Interviewer: What is the target?

Designer: CheW from Moritella, a coupling protein in bacterial chemotaxis.

Interviewer: Here are the sequences.

Target: MEYSMLADIDTGEQSSQFLTFIMADEEYGVEILDVQEIRGWEPCTEIPNMPQYVKGGINLRGTIVPIVDLRQKFGFNNIKYITTTVVIVVKVLVEDKSKTMGLVVDAVSDVHTIAHSDINLPPQLGLDTGPRVIRGLVSIRDKMVVLLSSSLLLDLNQFQNIEQINEHKTQQPMATND

Starting minibinder: PTAAELVRAGRRVFRRLLASTDDDEQDRLLEEQLEILDEIKDIYLRTGDPGVLAGYLEIFKQRIAAIHKIQASRQ

A model of the two together, with the target as the first chain:
Amino acid sequence: MEYSMLADIDTGEQSSQFLTFIMADEEYGVEILDVQEIRGWEPCTEIPNMPQYVKGGINLRGTIVPIVDLRQKFGFNNIKYITTTVVIVVKVLVEDKSKTMGLVVDAVSDVHTIAHSDINLPPQLGLDTGPRVIRGLVSIRDKMVVLLSSSLLLDLNQFQNIEQINEHKTQQPMATND
Amino acid sequence: PTAAELVRAGRRVFRRLLASTDDDEQDRLLEEQLEILDEIKDIYLRTGDPGVLAGYLEIFKQRIAAIHKIQASRQ
Repeated sequence: MEYSMLADIDTGEQSSQFLTFIMADEEYGVEILDVQEIRGWEPCTEIPNMPQYVKGGINLRGTIVPIVDLRQKFGFNNIKYITTTVVIVVKVLVEDKSKTMGLVVDAVSDVHTIAHSDINLPPQLGLDTGPRVIRGLVSIRDKMVVLLSSSLLLDLNQFQNIEQINEHKTQQPMATND
Repeated sequence: PTAAELVRAGRRVFRRLLASTDDDEQDRLLEEQLEILDEIKDIYLRTGDPGVLAGYLEIFKQRIAAIHKIQASRQ
């Protein structure tokens, strides 16, 4: 392993790696280990009776994954679906259940290692109840980055009917791609 | 495969992605890259080895770059 030896010494402070991305010219991040996939935006099959920010679902290796436009959910204007638009698929384990969701954002940016001690708790800027998914704020090269909690993002109850569909498929034995 | 073998494979996939102009080949290579990332991540989650994590991050950054290149070329 050519250069992994150069990175093996980081045994100090608790730190996490974040994938950062752009929404409305601001930078956000999620823990990279929660990211299952990054892919380009493509229109997906609509799911009936869902909020407008739920753009549809995709079949990801036998699991129906809801695709949520995070820009719409956060109330941003001038949302576009263009060549740089990406879907970040996040997956977390919540109460022994695997939950997966695709997040539509303006663009992916970079990967950063962030020490937990550098993460500032948000002030009460979001005193309304949304978005309640902010983990904290960090400054990276003089730019503010809003760090989001993947588990809180996925803990929104409006996806329970999709979760029940996926649980039903899991209980019915079927060939897997792996 | 070992994490080192997987990282080397990921680098080869990235070089092929940079050279490719065929949409079907690019899509297949992106899927192969994803599979490699999943395997490296699984090794890291089992071992906690910081060197495996560093390899994972390298291939992940390469994927971001590949996606940017492909998006630019298809428009």

Where is the site?

Designer: The binder's second and third helices lie against the target's I32 to I38, V108 to V111, and nearby residues including Q17, L19 and T83. All structures and effects on binding here are a model's predictions, presumably reasonable guesses but never measured.

Interviewer: What do the binder replacements R11V and I64E do?

Designer: R11, in the first helix, has no steady contact, while I64, in the third, rests on target V108. Predicted affinity is much lower, with no reliable pose. Putting a charge against that valine is probably costly, though the replacements aren't separated.

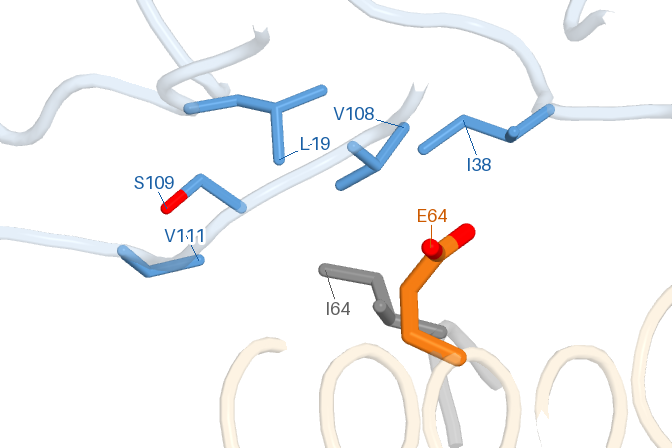
I64E near target L19, I38 and V108, with the old side chain gray, the new one orange and target residues blue. Here and below, any dashes link polar atoms that lie close in one sampled model; the text follows the consensus of the predictions, so the two can differ.

Interviewer: And P50R with A54F?

Designer: Both sit in the third helix without lasting target contacts. Predicted affinity falls far below the starting design's. The model cannot place this variant confidently, and the original contacts don't explain why.

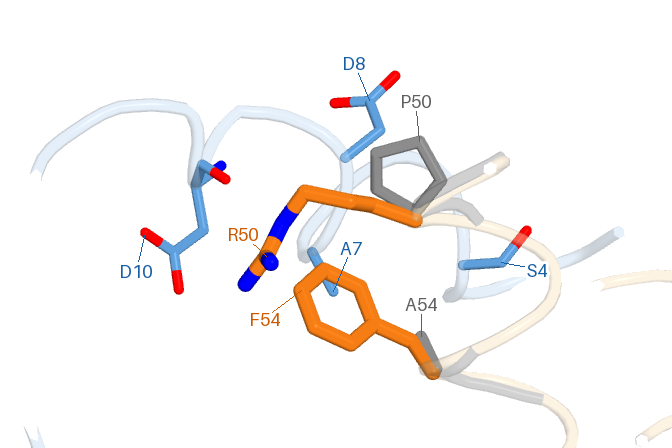
P50R and A54F laid onto the earlier pose, near target S4, A7, D8 and D10.

Interviewer: What about A54L and I67A?

Designer: A54 makes no regular contact; I67, further along the helix, lies on target I38. Again predicted affinity is much lower, and the pose is uncertain. Alanine may be too short to cover I38, or position 54 may lack room for a larger residue.

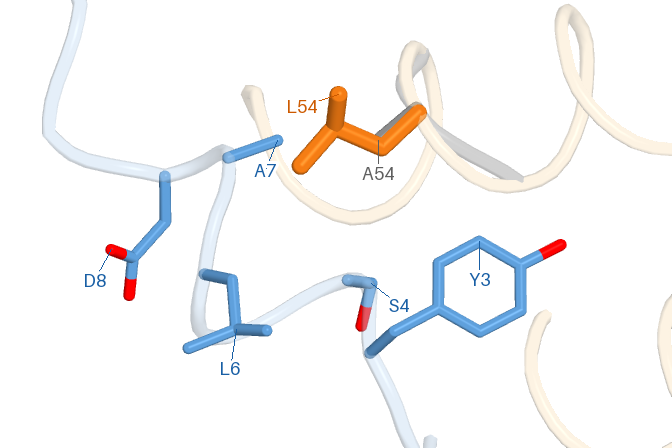
A54L laid onto the earlier pose, near target Y3, L6 and A7.

Interviewer: How do L34V and K61R fare?

Designer: L34, in the second helix, leans on target E37, and K61, in the third, on target V111. Predicted affinity is higher, making this the incumbent. V34 still meets E37. The binder's new R61 keeps the V111 contact, hydrogen-bonds to its backbone and forms a salt bridge with target D110. That plausibly outweighs binder D38 losing its salt bridge to the target's own R61, and binder E31 approaching the like-charged E37.

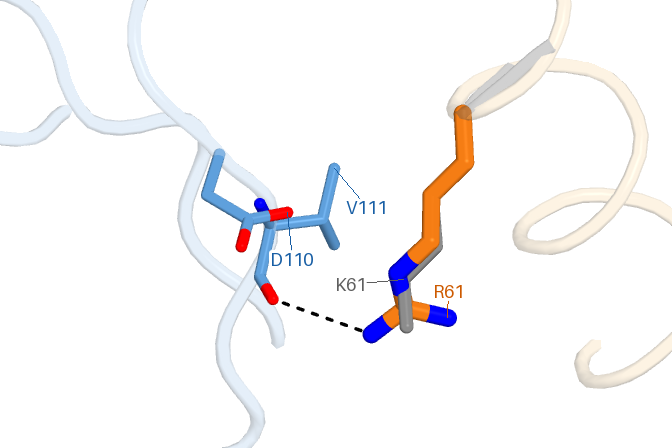
K61R beside target D110 and V111.

Interviewer: What happens with V34L, Y56F and R63Y?

Designer: V34 touches target E37. In the third helix, Y56 rests on target L33, while R63 lies against target I38 and hydrogen-bonds to its backbone. Predicted affinity is higher again, and all three carry forward. The restored L34 stays on E37, F56 reaches target I32 as well as L33, and Y63 preserves both interactions with I38. Binder I64 gains target L19, and the E31 repulsion eases. Less polar side chains probably suit this greasy surface, but none earns the credit alone.

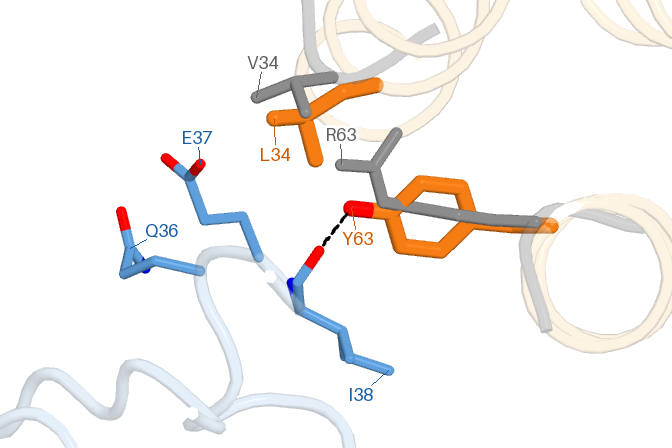
R63Y and V34L beside target Q36, E37 and I38.

Interviewer: Suppose we take F56H, L57F and I64K.

Designer: F56 covers target I32 and L33, L57 meets Q17 and I32, and I64 spans L19, V108 and D110. The result is a much lower predicted affinity. H56 loses I32, while F57 adds target V111 and H112. K64 gains a D110 salt bridge and a hydrogen bond to the target's S109 backbone, but gives up L19. Binder F60 and I67 both leave I38, so the new bonds seem a poor trade for hydrophobic packing.

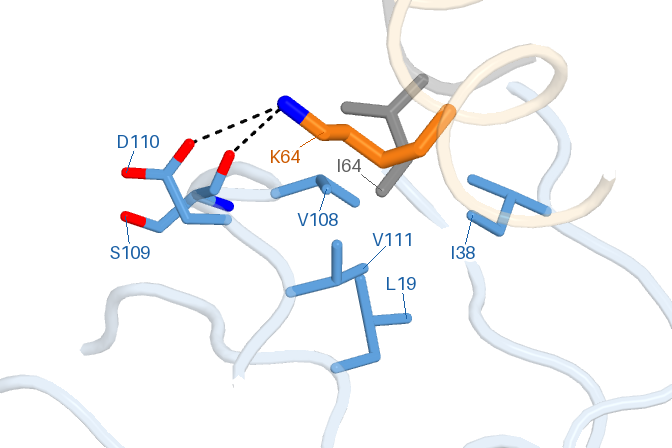
I64K among target L19, V108, S109 and D110.

Interviewer: And E31Q, L34F and Q71G?

Designer: E31, in the second helix, grazes target R61, and L34 sits on E37. Q71, late in the third helix, touches target T84 and hydrogen-bonds to the T83 backbone. Predicted affinity drops steeply. Q31 remains marginal and F34 adds target Q36, but G71 only brushes T83. Losing the glutamine's bond may matter, and glycine also tends to loosen helices.

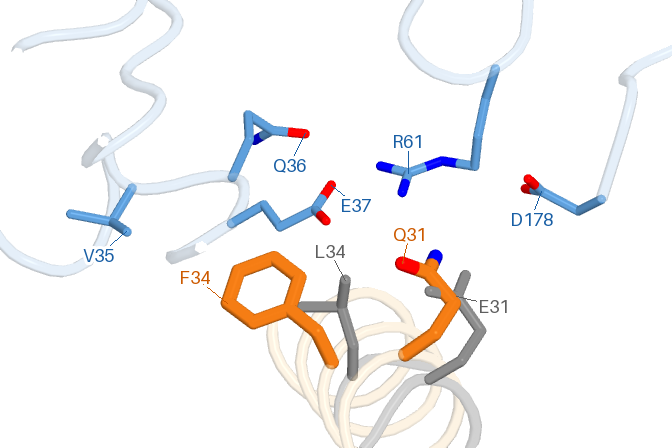
L34F and E31Q near target Q36, E37 and R61.

Interviewer: What comes of T2S, G10A and I67L?

Designer: T2, in the opening loop, and G10, in the first helix, have no steady contacts; I67 meets target I38. This variant has lower predicted affinity. S2 and A10 stay off the interface and L67 still touches I38, so the contacts offer no explanation. Isoleucine's shape may simply fit better.

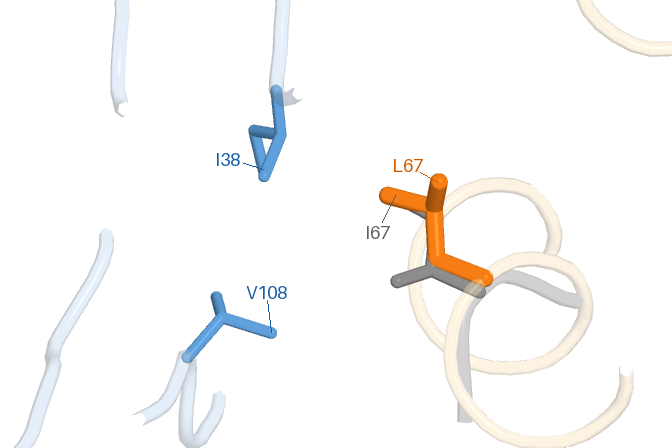
I67L beside target I38 and V108.

Interviewer: How about L53I with I67R?

Designer: L53, in the third helix, skims target Q17, and I67 lies on I38. Predicted affinity is far lower, with no trustworthy pose. A charge against I38 is the likelier culprit. Alanine, leucine and arginine at 67 all accompany losses, although always alongside other replacements.

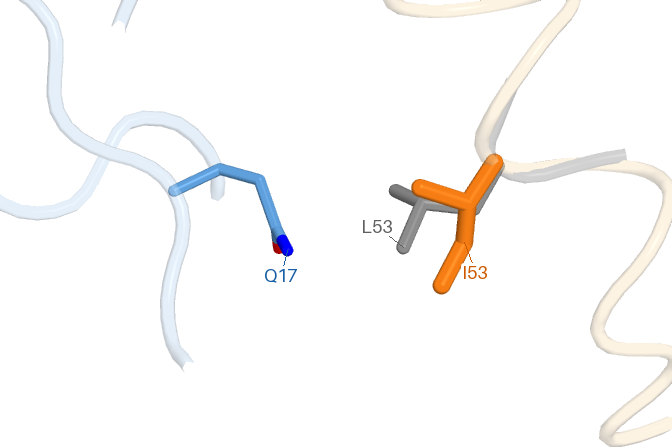
L53I laid onto the earlier pose, near target Q17.

Interviewer: What of R61F and Y63L in the binder?

Designer: R61 lies along target V111 and Y63 along target I38, each hydrogen-bonding to its partner's backbone. Predicted affinity is sharply lower, and no convincing pose emerges. Neither new side chain can hydrogen-bond, which suggests these positions need more than hydrophobic bulk.

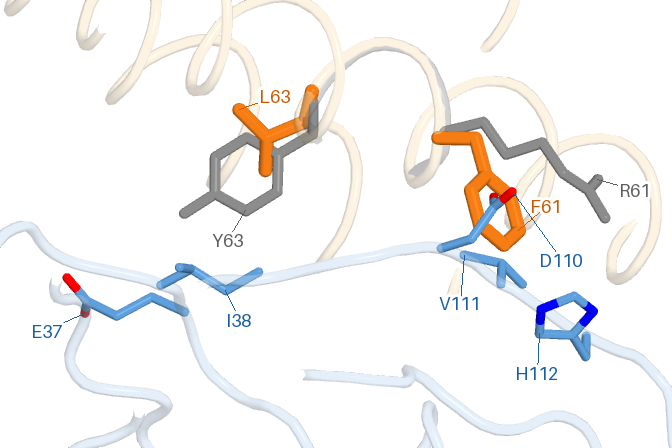
R61F and Y63L laid onto the earlier pose, near target I38, D110 and V111.

Interviewer: And L34W with Q75I?

Designer: L34 rests on target E37, while Q75, at the binder's tip, just reaches T83. Predicted affinity comes out lower. W34 spreads across target V35, Q36 and E37 and bonds to the Q36 backbone, and I75 settles on T83. However, binder Q71 loses its hydrogen bond to T83, which may offset the extra contact.

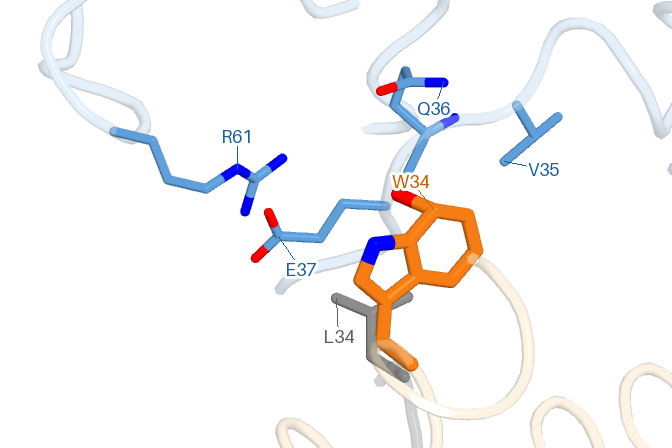
W34, from L34W, beside target V35, Q36 and E37.

Interviewer: What do L34I and I64F give?

Designer: L34 contacts target E37, and I64 nestles among L19, V108 and D110. They give a much lower predicted affinity and no dependable pose. Since position 34 accepts the similarly branched valine, I suspect phenylalanine is too bulky at 64.

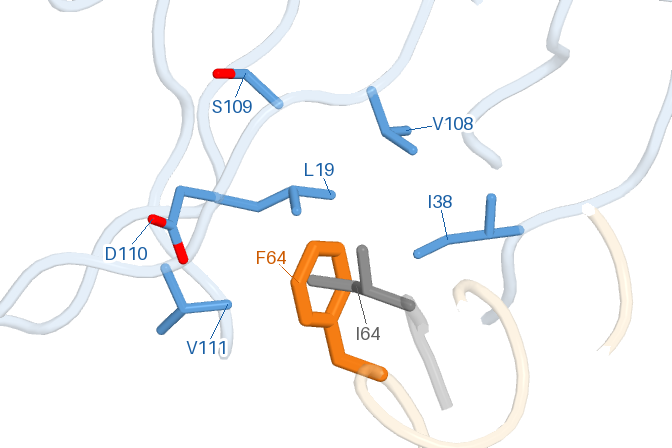
I64F among target L19, I38, V108 and V111.

Interviewer: Then D38W and H68K?

Designer: D38, in the second helix, hardly reaches target Q36. H68, in the third, touches target V108 and hydrogen-bonds to its backbone. Predicted affinity is higher, so this becomes the incumbent. W38 lies against target Q36 and R61 and bonds to the Q36 backbone. K68 contacts V108 and S109, bonding to the S109 backbone. Binder E31 also gains a salt bridge with target R61. Any of these could contribute.

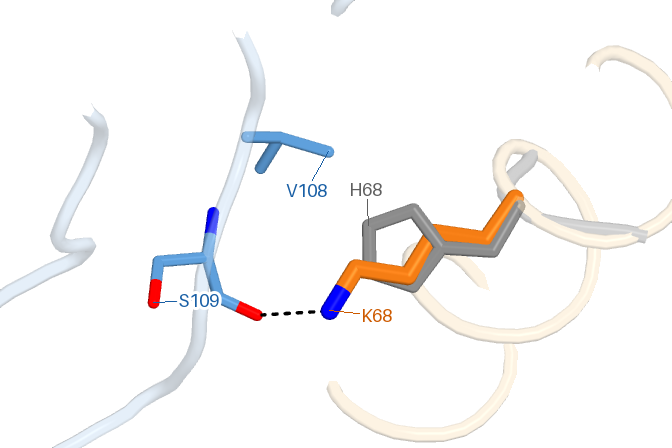
H68K beside target V108 and S109.

Interviewer: What happens with F56L, F60W and K68Y?

Designer: F56 covers target I32 and L33; F60, mid-helix, spans L19, I32, V35 and I38; K68 meets V108 and S109. Predicted affinity is lower than the incumbent's. L56 scarcely reaches L33, W60 loses L19, and Y68 retains only a bond to the V108 backbone. Binder L57 slips off I32, and I64 off L19. The looser hydrophobic fit probably dominates, even though binder R61 regains its D110 salt bridge.

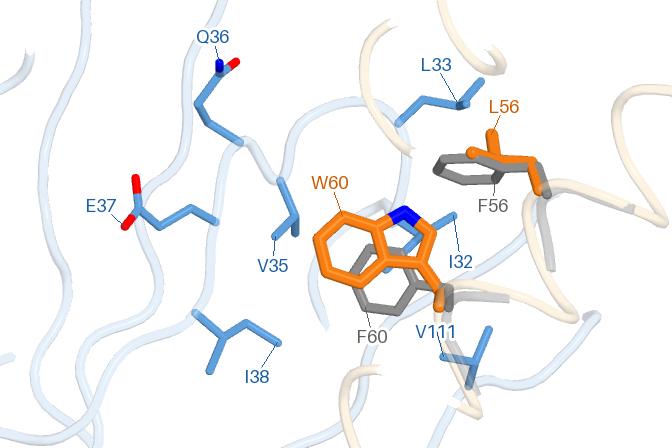
F60W and F56L beside target I32, L33, V35 and I38.

Interviewer: How about R12E and W38Q?

Designer: R12, in the first helix, has no stable contact. W38 leans on target Q36 and R61, with a bond to the Q36 backbone. Predicted affinity is essentially unchanged, so the incumbent stays. E12 remains off the interface and Q38 only grazes Q36. Tryptophan therefore looks dispensable, hinting that the preceding gain owes more to K68 or to removing the aspartate.

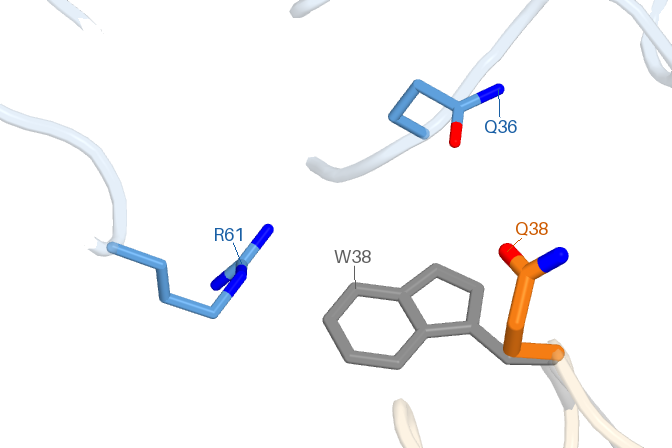
W38Q near target Q36 and R61.

Interviewer: And Y44F with L53H?

Designer: Y44, in the second helix, rests on target L33, and L53 brushes Q17. Predicted affinity is about level, and neither replacement is kept. F44 still meets L33, suggesting the hydroxyl matters little. H53 hydrogen-bonds to Q17, but binder L57 loses I32 and F60 loses I38, perhaps cancelling the benefit.

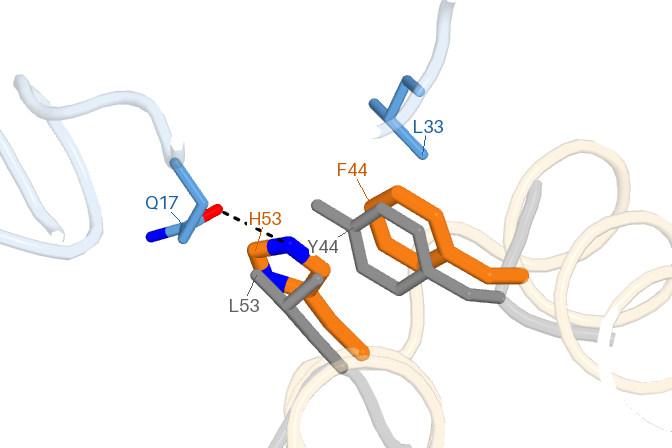
Y44F and L53H beside target L33 and Q17.

Interviewer: Which design is best overall?

Designer: The one carrying D38W, Y56F, K61R, R63Y and H68K. Its predicted affinity is far higher than the start's, and its modelled interface is confident.

Final sequence: PTAAELVRAGRRVFRRLLASTDDDEQDRLLEEQLEILWEIKDIYLRTGDPGVLAGFLEIFRQYIAAIKKIQASRQ

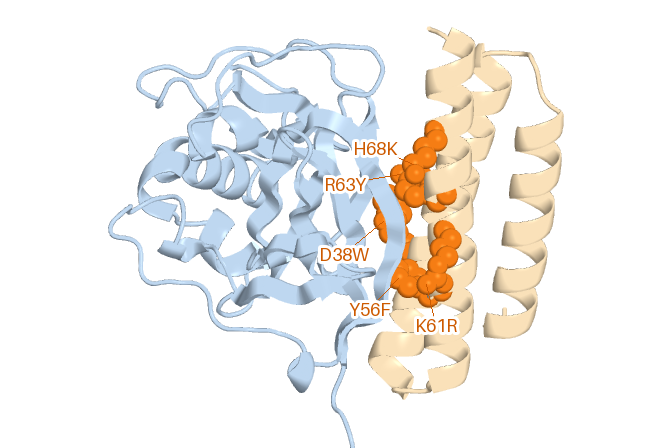
The whole final complex, with the target pale blue, the binder pale orange and side chains differing from the start as orange spheres.

Interviewer: So what does this target want from a binder?

Designer: The predictions favor a closely fitted hydrophobic face on the third helix: F56, L57 and F60 over target L19, I32, L33, V35 and I38, with isoleucines at 64 and 67 against V108 and I38. Around it, they favor side chains that hydrogen-bond to the target's backbone: binder K41 to L33, Y63 to I38, K68 to S109 and Q71 to T83 and T84. Arginine suits binder position 61, beside target V111 and D110. Leucine or valine serves at 34 and an aromatic ring at 44, while 38 accepts tryptophan or glutamine.

With the caution that replacements come in groups, the predictions argue against charges at 64 or 67, extra bulk at 54, 60 or 64, and purely hydrophobic residues at 61 and 63 together. They also disfavor adding peripheral contacts at the expense of central packing or the Q71 hydrogen bond.